# Nanobody substitutions against a TfoX N-terminal domain-containing protein

The target is a TfoX N-terminal domain-containing protein from Actinomycetes.

Target sequence: MVTEDERRVADASRERLAGLAGPFLSRPGVTWGRMFSTEGLGVRGKIFAVVTHVGDLMAKVPEARADELVADGKVTRMIMRGREMREWVVSPADADDAAWIALLDESYAYLDAITPGG

Starting nanobody, numbered sequentially along the chain: QVQLVESGGGLVQAGGSLRLSCAASGRIFSILNMGWYRQAPGKQRELVAAIYRDGATDYGDFVKGRFTISRGNAKNTVYLQMNSLSVEDTAVYYCAALIIEPPEGGGRDPDFSFYWGQGTQVTVSS

Predicted complex (target, then binder):
Amino acid sequence: MVTEDERRVADASRERLAGLAGPFLSRPGVTWGRMFSTEGLGVRGKIFAVVTHVGDLMAKVPEARADELVADGKVTRMIMRGREMREWVVSPADADDAAWIALLDESYAYLDAITPGG
Amino acid sequence: QVQLVESGGGLVQAGGSLRLSCAASGRIFSILNMGWYRQAPGKQRELVAAIYRDGATDYGDFVKGRFTISRGNAKNTVYLQMNSLSVEDTAVYYCAALIIEPPEGGGRDPDFSFYWGQGTQVTVSS
């Protein structure tokens, strides 16, 4: 059961991301999507960052950058079925806007570069 | 490449029960979330129930304990048990999921995509 506190944090994080999304949405091929409490940004159909049902920001970056961000204590790695992902990192809901904007920029640049132009 | 297929909809009398199923098939590494929305004529689509990868669940306020979302033993399937149905529950029910798909290139992490089912009609008669 998602708690009321988790829901409140997730709601705030989704509103926060929406407030930061404008500069990204103006870029070619960038779209916004939402499914349940998960909401975020993609480029040409590939999601690069989403806010989760608990309010954290998940984003995909090159593995070497993920290593650096984890070592700096800025993010943790996403875990799927007990295994750490190489490129998916989690930034906490209480990270400041500058941290989220930087992560969004890096993630956009990565996914844009590796996603076919159509 | 991924398909969501709903089943279990139909006509039921008020006070009755239905169980909806949704199965996801195709190239699936994992599922981040899966669940149900509904839309009645002239109304906005609204959350019914969601289940997340960590096992957490969420429900629309109108559910008030009457519906339960659960996973089947096979991973890519969810059920919605709907009890104490009323005429106001009449709607098209859509399965939806955020699917984690295998990458197209080696050595990369999986990608995320949104998927919607075609919908199944639930009609509650008084």

All structures and binding effects described here are computational predictions, not measurements.

## Round 1: Pro110Met

Pro110Met, in CDR3, leaves predicted affinity essentially unchanged. Both residues hydrogen-bond to target Trp88 through their backbone, which may explain why the side chain can vary, even though binder Asp109 loses its salt bridge to target Arg86. The starting nanobody remains the parent sequence.

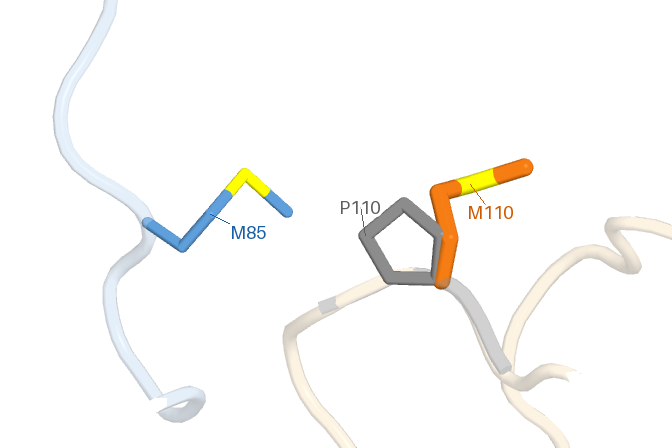
Pro110Met beside target Met85, with the old side chain in gray, the new one in orange and the target in blue. Each close-up shows one of several predicted models, with close polar atoms joined by dashes; the discussion ignores those that don't recur across predictions.

## Round 2: Leu32Phe

Leu32Phe, in CDR1, is predicted to strengthen binding. Leucine only grazes target Thr38, Met58 and Met78, whereas phenylalanine rests against all three. Flexible methionine side chains mould well around aromatic rings, so the gain plausibly comes from filling this largely nonpolar site. Phe32 enters the parent sequence.

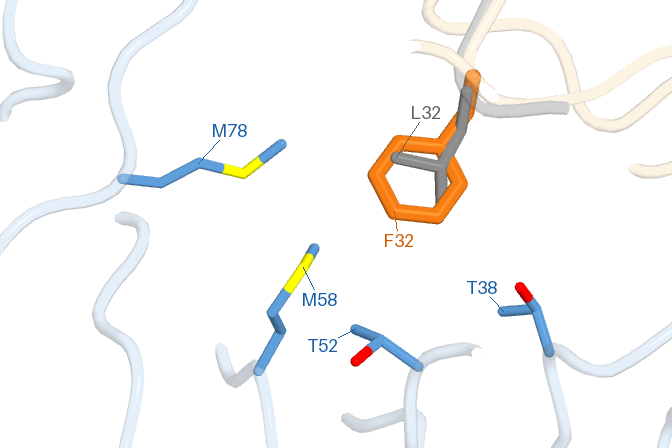
Leu32Phe with target Thr38, Thr52, Met58 and Met78.

## Round 3: Arg53Val and Pro110Tyr

Arg53Val in CDR2 and Pro110Tyr in CDR3 together come out about level in the prediction. Position 53 trades a hydrogen bond to the backbone of target Ile79 for nonpolar contact with Met80. Tyr110 keeps the backbone bond to target Trp88, hydrogen-bonds to Arg83 and meets Met85, which binder Asp109 releases. Gains and losses may cancel, and neither substitution is kept.

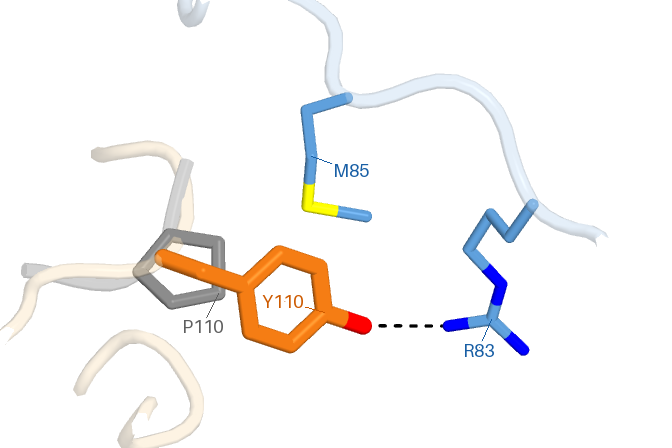
Pro110Tyr with target Arg83 and Met85.

## Round 4: Ala96Phe

With Ala96Phe, at the base of CDR3, predicted affinity decreases sharply. Alanine sits against target Met35 and Phe36, but phenylalanine finds no stable partner, and the nanobody shifts, losing CDR1 contacts with target Thr38, Met80 and Arg81. The ring is probably too large for this space. Ala96 stays.

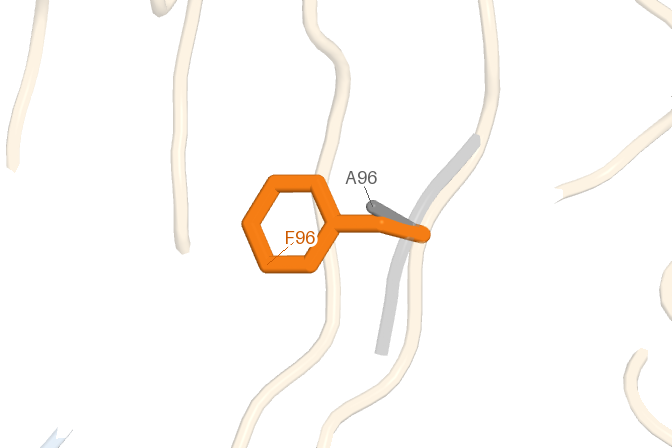
Ala96Phe, with the previous binder superimposed on the new pose and no target residue near enough to draw.

## Round 5: Ala97Leu

The neighbouring CDR3 substitution, Ala97Leu, underperforms in silico. Alanine lies at the fringe of target Met35, and leucine still only brushes Met35 and Phe36. Meanwhile, binder Phe29 separates from target Met80 and Arg81. The added bulk may disturb how the loops sit while burying little target surface, and it is not retained.

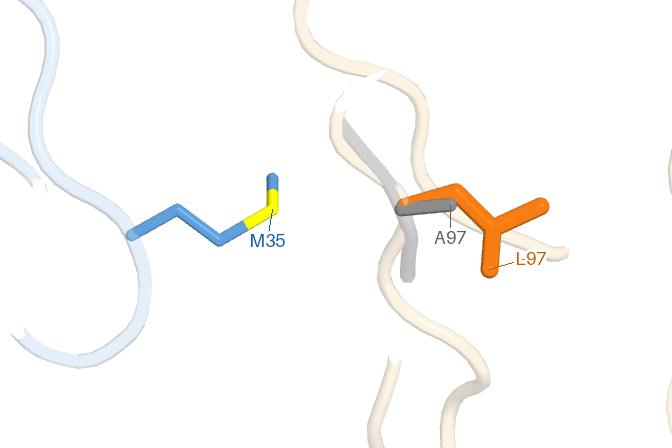
Ala97Leu beside target Met35.

## Round 6: Ser113Phe

Ser113Phe, in CDR3, is predicted to weaken binding. Serine makes marginal contact with target Gly45 and Ile47, while phenylalanine lies against Gly45 and Lys46. Binder Phe29 again loses target Met80 and Arg81. A ring beside a glycine and a charged lysine may offer too little hydrophobic burial to offset that rearrangement. The parent sequence keeps Ser113.

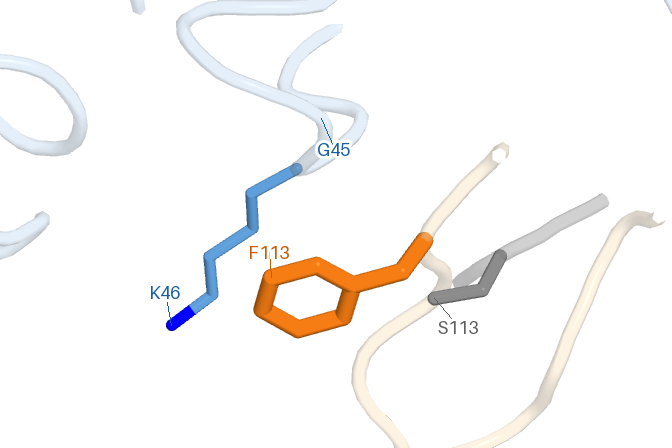
Ser113Phe with target Gly45 and Lys46.

## Round 7: Ala50Trp and Asp109Gln

Combining Ala50Trp in CDR2 with Asp109Gln in CDR3 puts the variant far behind in the prediction. It cannot be placed reliably on the target, so only the earlier contacts offer clues. Binder Ala50 touches target Phe36, where tryptophan may not fit. Binder Asp109 hydrogen-bonds to the target backbone from Arg86 to Trp88, a geometry that the longer, neutral glutamine may not reproduce. Either substitution could be responsible, and both are dropped.

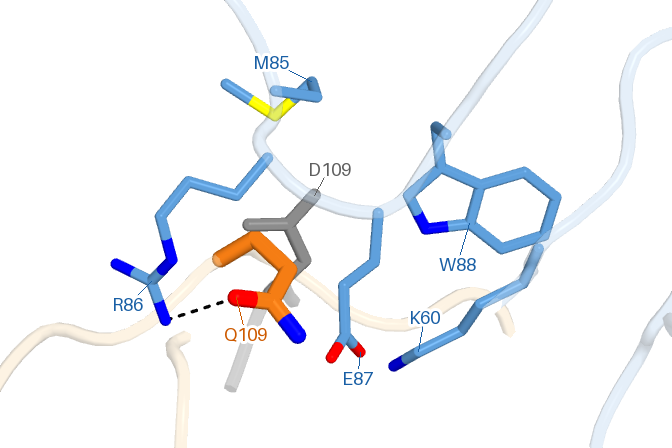
Asp109Gln with target Lys60, Met85, Arg86, Glu87 and Trp88.

## Round 8: Arg53Ser and Gly107Ser

Predicted affinity holds roughly steady with Arg53Ser in CDR2 and Gly107Ser in CDR3. Ser53 gives up the hydrogen bond to target Ile79 without replacing it. Where Gly107 only skims target Arg86, Ser107 hydrogen-bonds to target Lys60 and Glu87. Such bonds compete with water and may yield little net benefit. The parent sequence is unchanged.

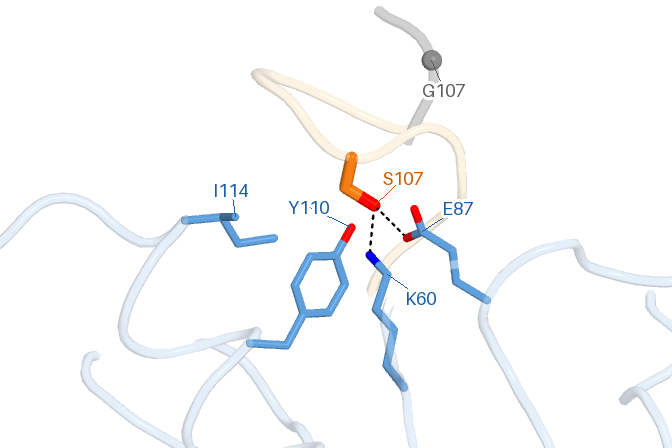
Gly107Ser with target Lys60, Glu87, Tyr110 and Ile114, the previous binder superimposed on the new pose.

## Round 9: Phe29Leu and Asp58Glu

Phe29Leu in CDR1, paired with Asp58Glu in CDR2, performs much like the parent sequence in silico. Leu29 preserves a backbone hydrogen bond to target Arg81 but loses the ring's packing against Met80 and Arg81. Position 58 exchanges its salt bridge with target Arg7 for a hydrogen bond to Ser37. New bonds from the CDR3 backbone to target Ile47 and Lys60 may compensate. Neither substitution is carried forward.

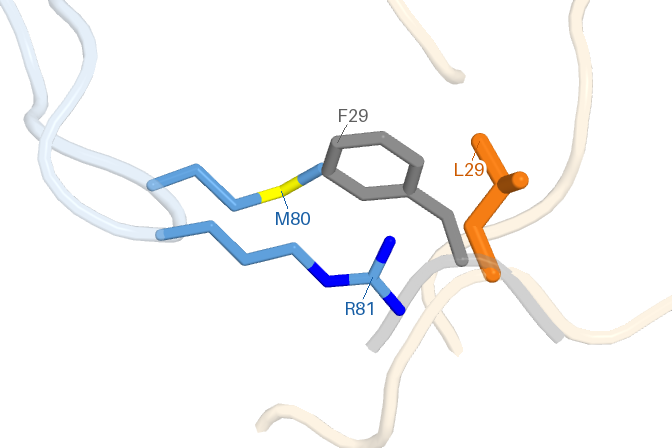
Phe29Leu with target Met80 and Arg81.

## Round 10: Arg53Ser

On its own, Arg53Ser in CDR2 makes no appreciable difference to predicted binding. The hydrogen bond to the backbone of target Ile79 disappears, and serine forms no lasting contact, which suggests that the arginine contributes little overall. By comparison, Gly107Ser in round 8 also appears roughly neutral. The parent sequence stands.

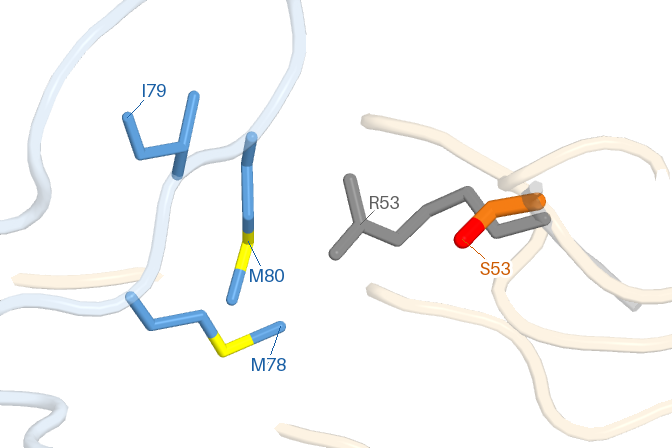
Arg53Ser with target Met78, Ile79 and Met80.

## Round 11: Phe112Tyr

The CDR3 variant Phe112Tyr is predicted to bind more weakly. Phenylalanine occupies a hydrophobic patch formed by target Ile47, Met58, Met78, Met80 and Trp88. Tyrosine keeps these partners except Met80 and gains a backbone hydrogen bond to Ile47. Its hydroxyl adds length and polarity, which this patch may accommodate poorly. The substitution is set aside.

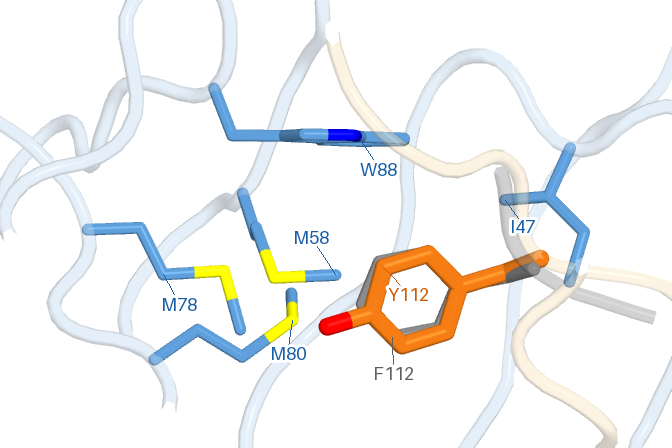
Phe112Tyr among target Ile47, Met58, Met78, Met80 and Trp88.

## Round 12: Asp58Lys

Predicted affinity decreases with Asp58Lys in CDR2. The salt bridge to Arg7, on a target helix, is lost, and the lysine lies near the similarly charged target Arg14, although it hydrogen-bonds to Ser37. Glutamate also lost the bridge in round 9 without an evident penalty, albeit alongside another substitution, so charge reversal is the likelier cause. Asp58 is retained.

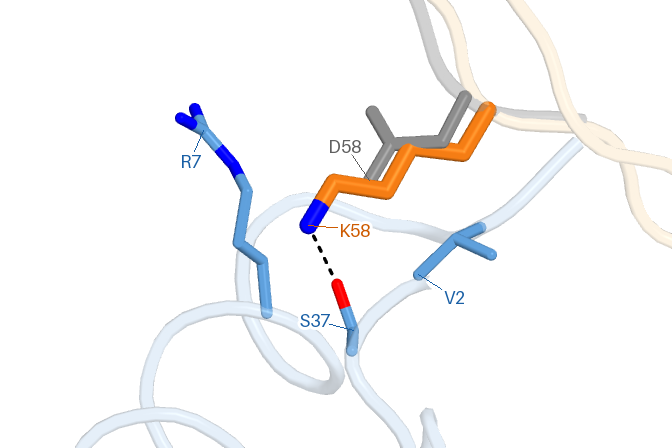
Asp58Lys with target Val2, Arg7 and Ser37.

## Round 13: Gly35Ile

Gly35Ile, in CDR1, outperforms the parent sequence in silico. Glycine scarcely reaches target Phe36, whereas isoleucine fits against both Met35 and Phe36, probably filling a nonpolar gap. Binder Asn33 gives up its contacts with those residues, while CDR3 gains hydrogen bonds to the backbone of target Gly45 and Ile47.

Binder Phe32 also loses target Thr38, as it does in several variants predicted to bind more weakly, so that loss alone is a poor guide to outcome. Ile35 joins Phe32 in the parent sequence.

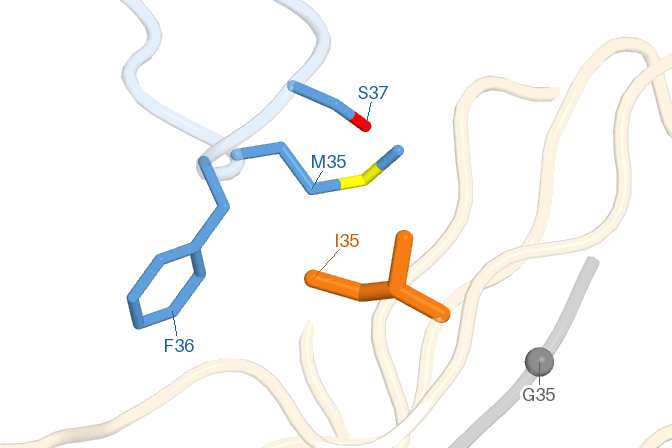
Gly35Ile with target Met35, Phe36 and Ser37.

## Round 14: Phe32Val and Thr57Asp

Phe32Val in CDR1 and Thr57Asp in CDR2 are together predicted to weaken binding greatly. Valine loses the ring's hold on target Met58 and Met78, while Asp57 preserves the backbone pairing with target Val2. In light of round 2, the shorter side chain at position 32 is the more likely cause, although a cost from the new charge cannot be excluded. Both are discarded.

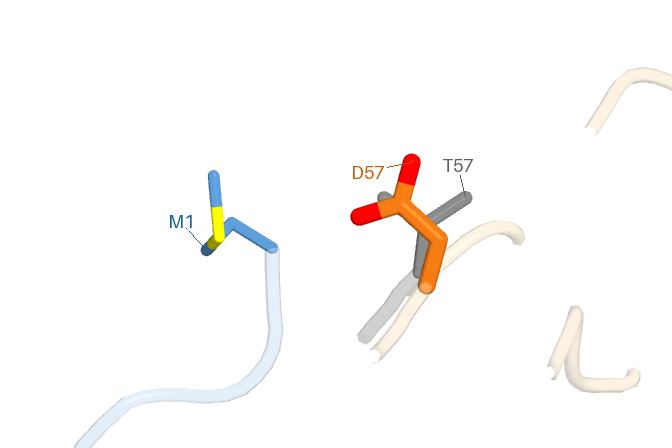
Thr57Asp beside target Met1.

## Round 15: Leu98Tyr and Ser113Pro

The CDR3 pair Leu98Tyr and Ser113Pro underperforms by a wide margin in silico, and its modelled binding mode is too uncertain to interpret. In the parent sequence, Leu98 lightly contacts target Met35, Thr38, Ile47 and Val50, and Ser113 hydrogen-bonds to the backbone of target Gly45. Tyrosine may crowd the first site, while proline removes the serine hydroxyl and constrains the loop. Their effects cannot be separated, and neither is kept.

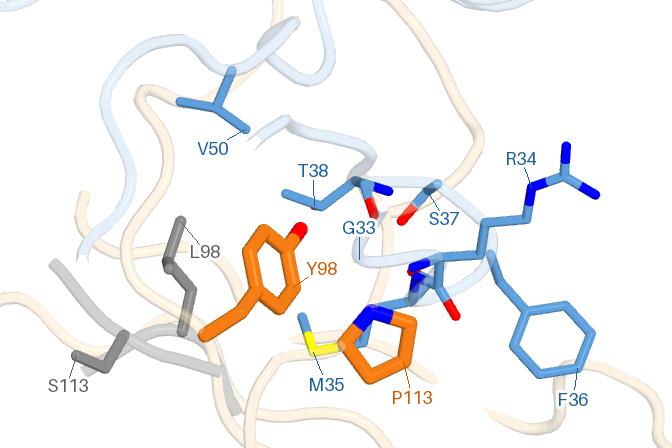
Ser113Pro and Leu98Tyr, superimposed on the earlier pose, with target Gly33 to Thr38 and Val50.

## Round 16: Phe112Trp

Phe112Trp, in CDR3, comes out behind in the prediction. Tryptophan retains the backbone bond to target Ile47 and the packing against Ile47, Met58, Met78 and Trp88, and it adds Val50. The contacts therefore do not explain the decline, though the tyrosine result also suggests limited room for anything larger than phenylalanine. The parent sequence is unchanged.

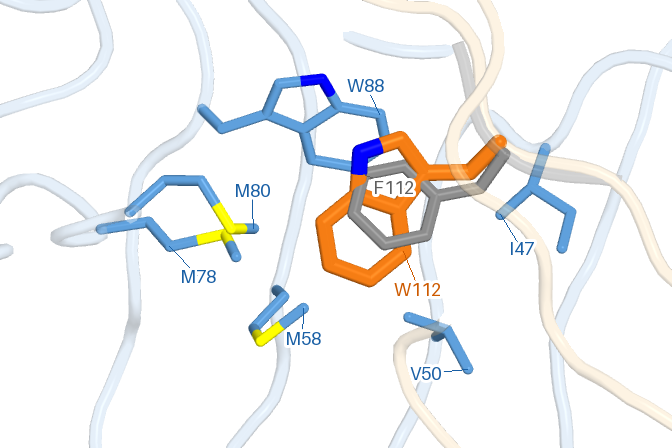
Phe112Trp among target Ile47, Val50, Met58, Met78, Met80 and Trp88.

## Round 17: Arg53Tyr and Phe112Ala

With Arg53Tyr in CDR2 and Phe112Ala in CDR3, the nanobody is predicted to bind more tightly. Tyr53 replaces the hydrogen bond to target Ile79 with packing against Thr52, His53 and Met78, a surface that neither valine nor serine engaged. Ala112 relinquishes target Met58 and Met78 but still contacts Ile47 and Trp88 and keeps its backbone bond to Ile47. CDR1 also gains contacts with target Arg81 and Met85.

The new ring may supply useful packing while alanine relieves crowding, but neither substitution is tested alone, so the credit belongs to the pair. Both are carried forward.

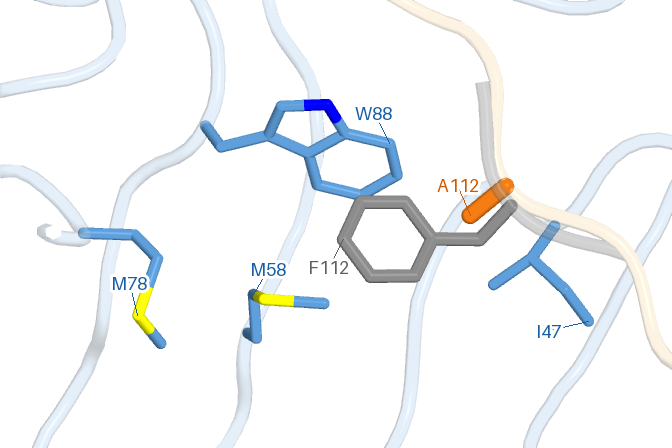
Phe112Ala with target Ile47, Met58, Met78 and Trp88.

## Leu32Phe, Gly35Ile, Arg53Tyr and Phe112Ala combined

The highest-ranked design carries these four substitutions and is predicted to bind far more tightly than the starting nanobody, with a confidently modelled interface.

Final sequence: QVQLVESGGGLVQAGGSLRLSCAASGRIFSIFNMIWYRQAPGKQRELVAAIYYDGATDYGDFVKGRFTISRGNAKNTVYLQMNSLSVEDTAVYYCAALIIEPPEGGGRDPDASFYWGQGTQVTVSS

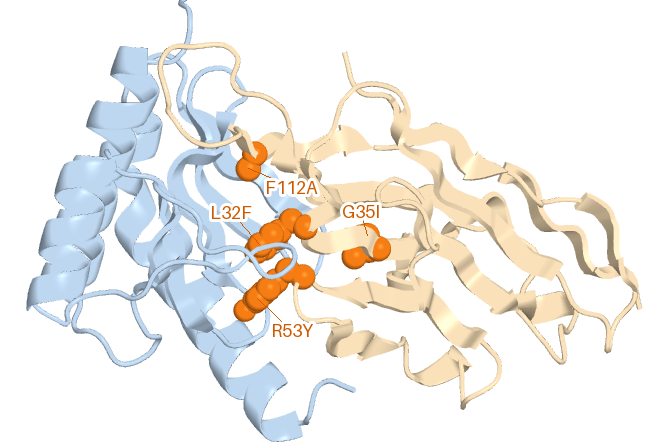
The final complex, with the target in pale blue, the binder in pale orange and the side chains that differ from the start as orange spheres.

The predictions favor a binder that covers the target's methionine-rich surface with hydrophobic side chains of suitable size. These include phenylalanine at position 32, against target Met58, Met78 and Met80, and isoleucine at position 35, against target Met35 and Phe36. Binder Tyr37, Leu47, Ala96 and Phe114 complete the latter cluster. Tyrosine at position 53 is favored in combination with alanine at 112.

Around this core, the favored design retains acidic binder residues: Asp58 opposite target Arg7, Asp111 paired with target Lys46 and Lys60, and Asp109 bonded to the backbone of target Arg86 and Glu87. Of these, only Asp58 is varied alone. Binder positions 57, 110 and 112 contribute backbone hydrogen bonds, and position 110 tolerates quite different side chains.

The predictions disfavor added bulk at binder positions 96, 97 and 113, side chains larger than phenylalanine at 112, and positive charge at 58. Shortening residue 32 is probably costly too, and the pairs Ala50Trp with Asp109Gln and Leu98Tyr with Ser113Pro are strongly disfavored. Larger side chains appear to help only where the target offers unfilled, largely nonpolar space.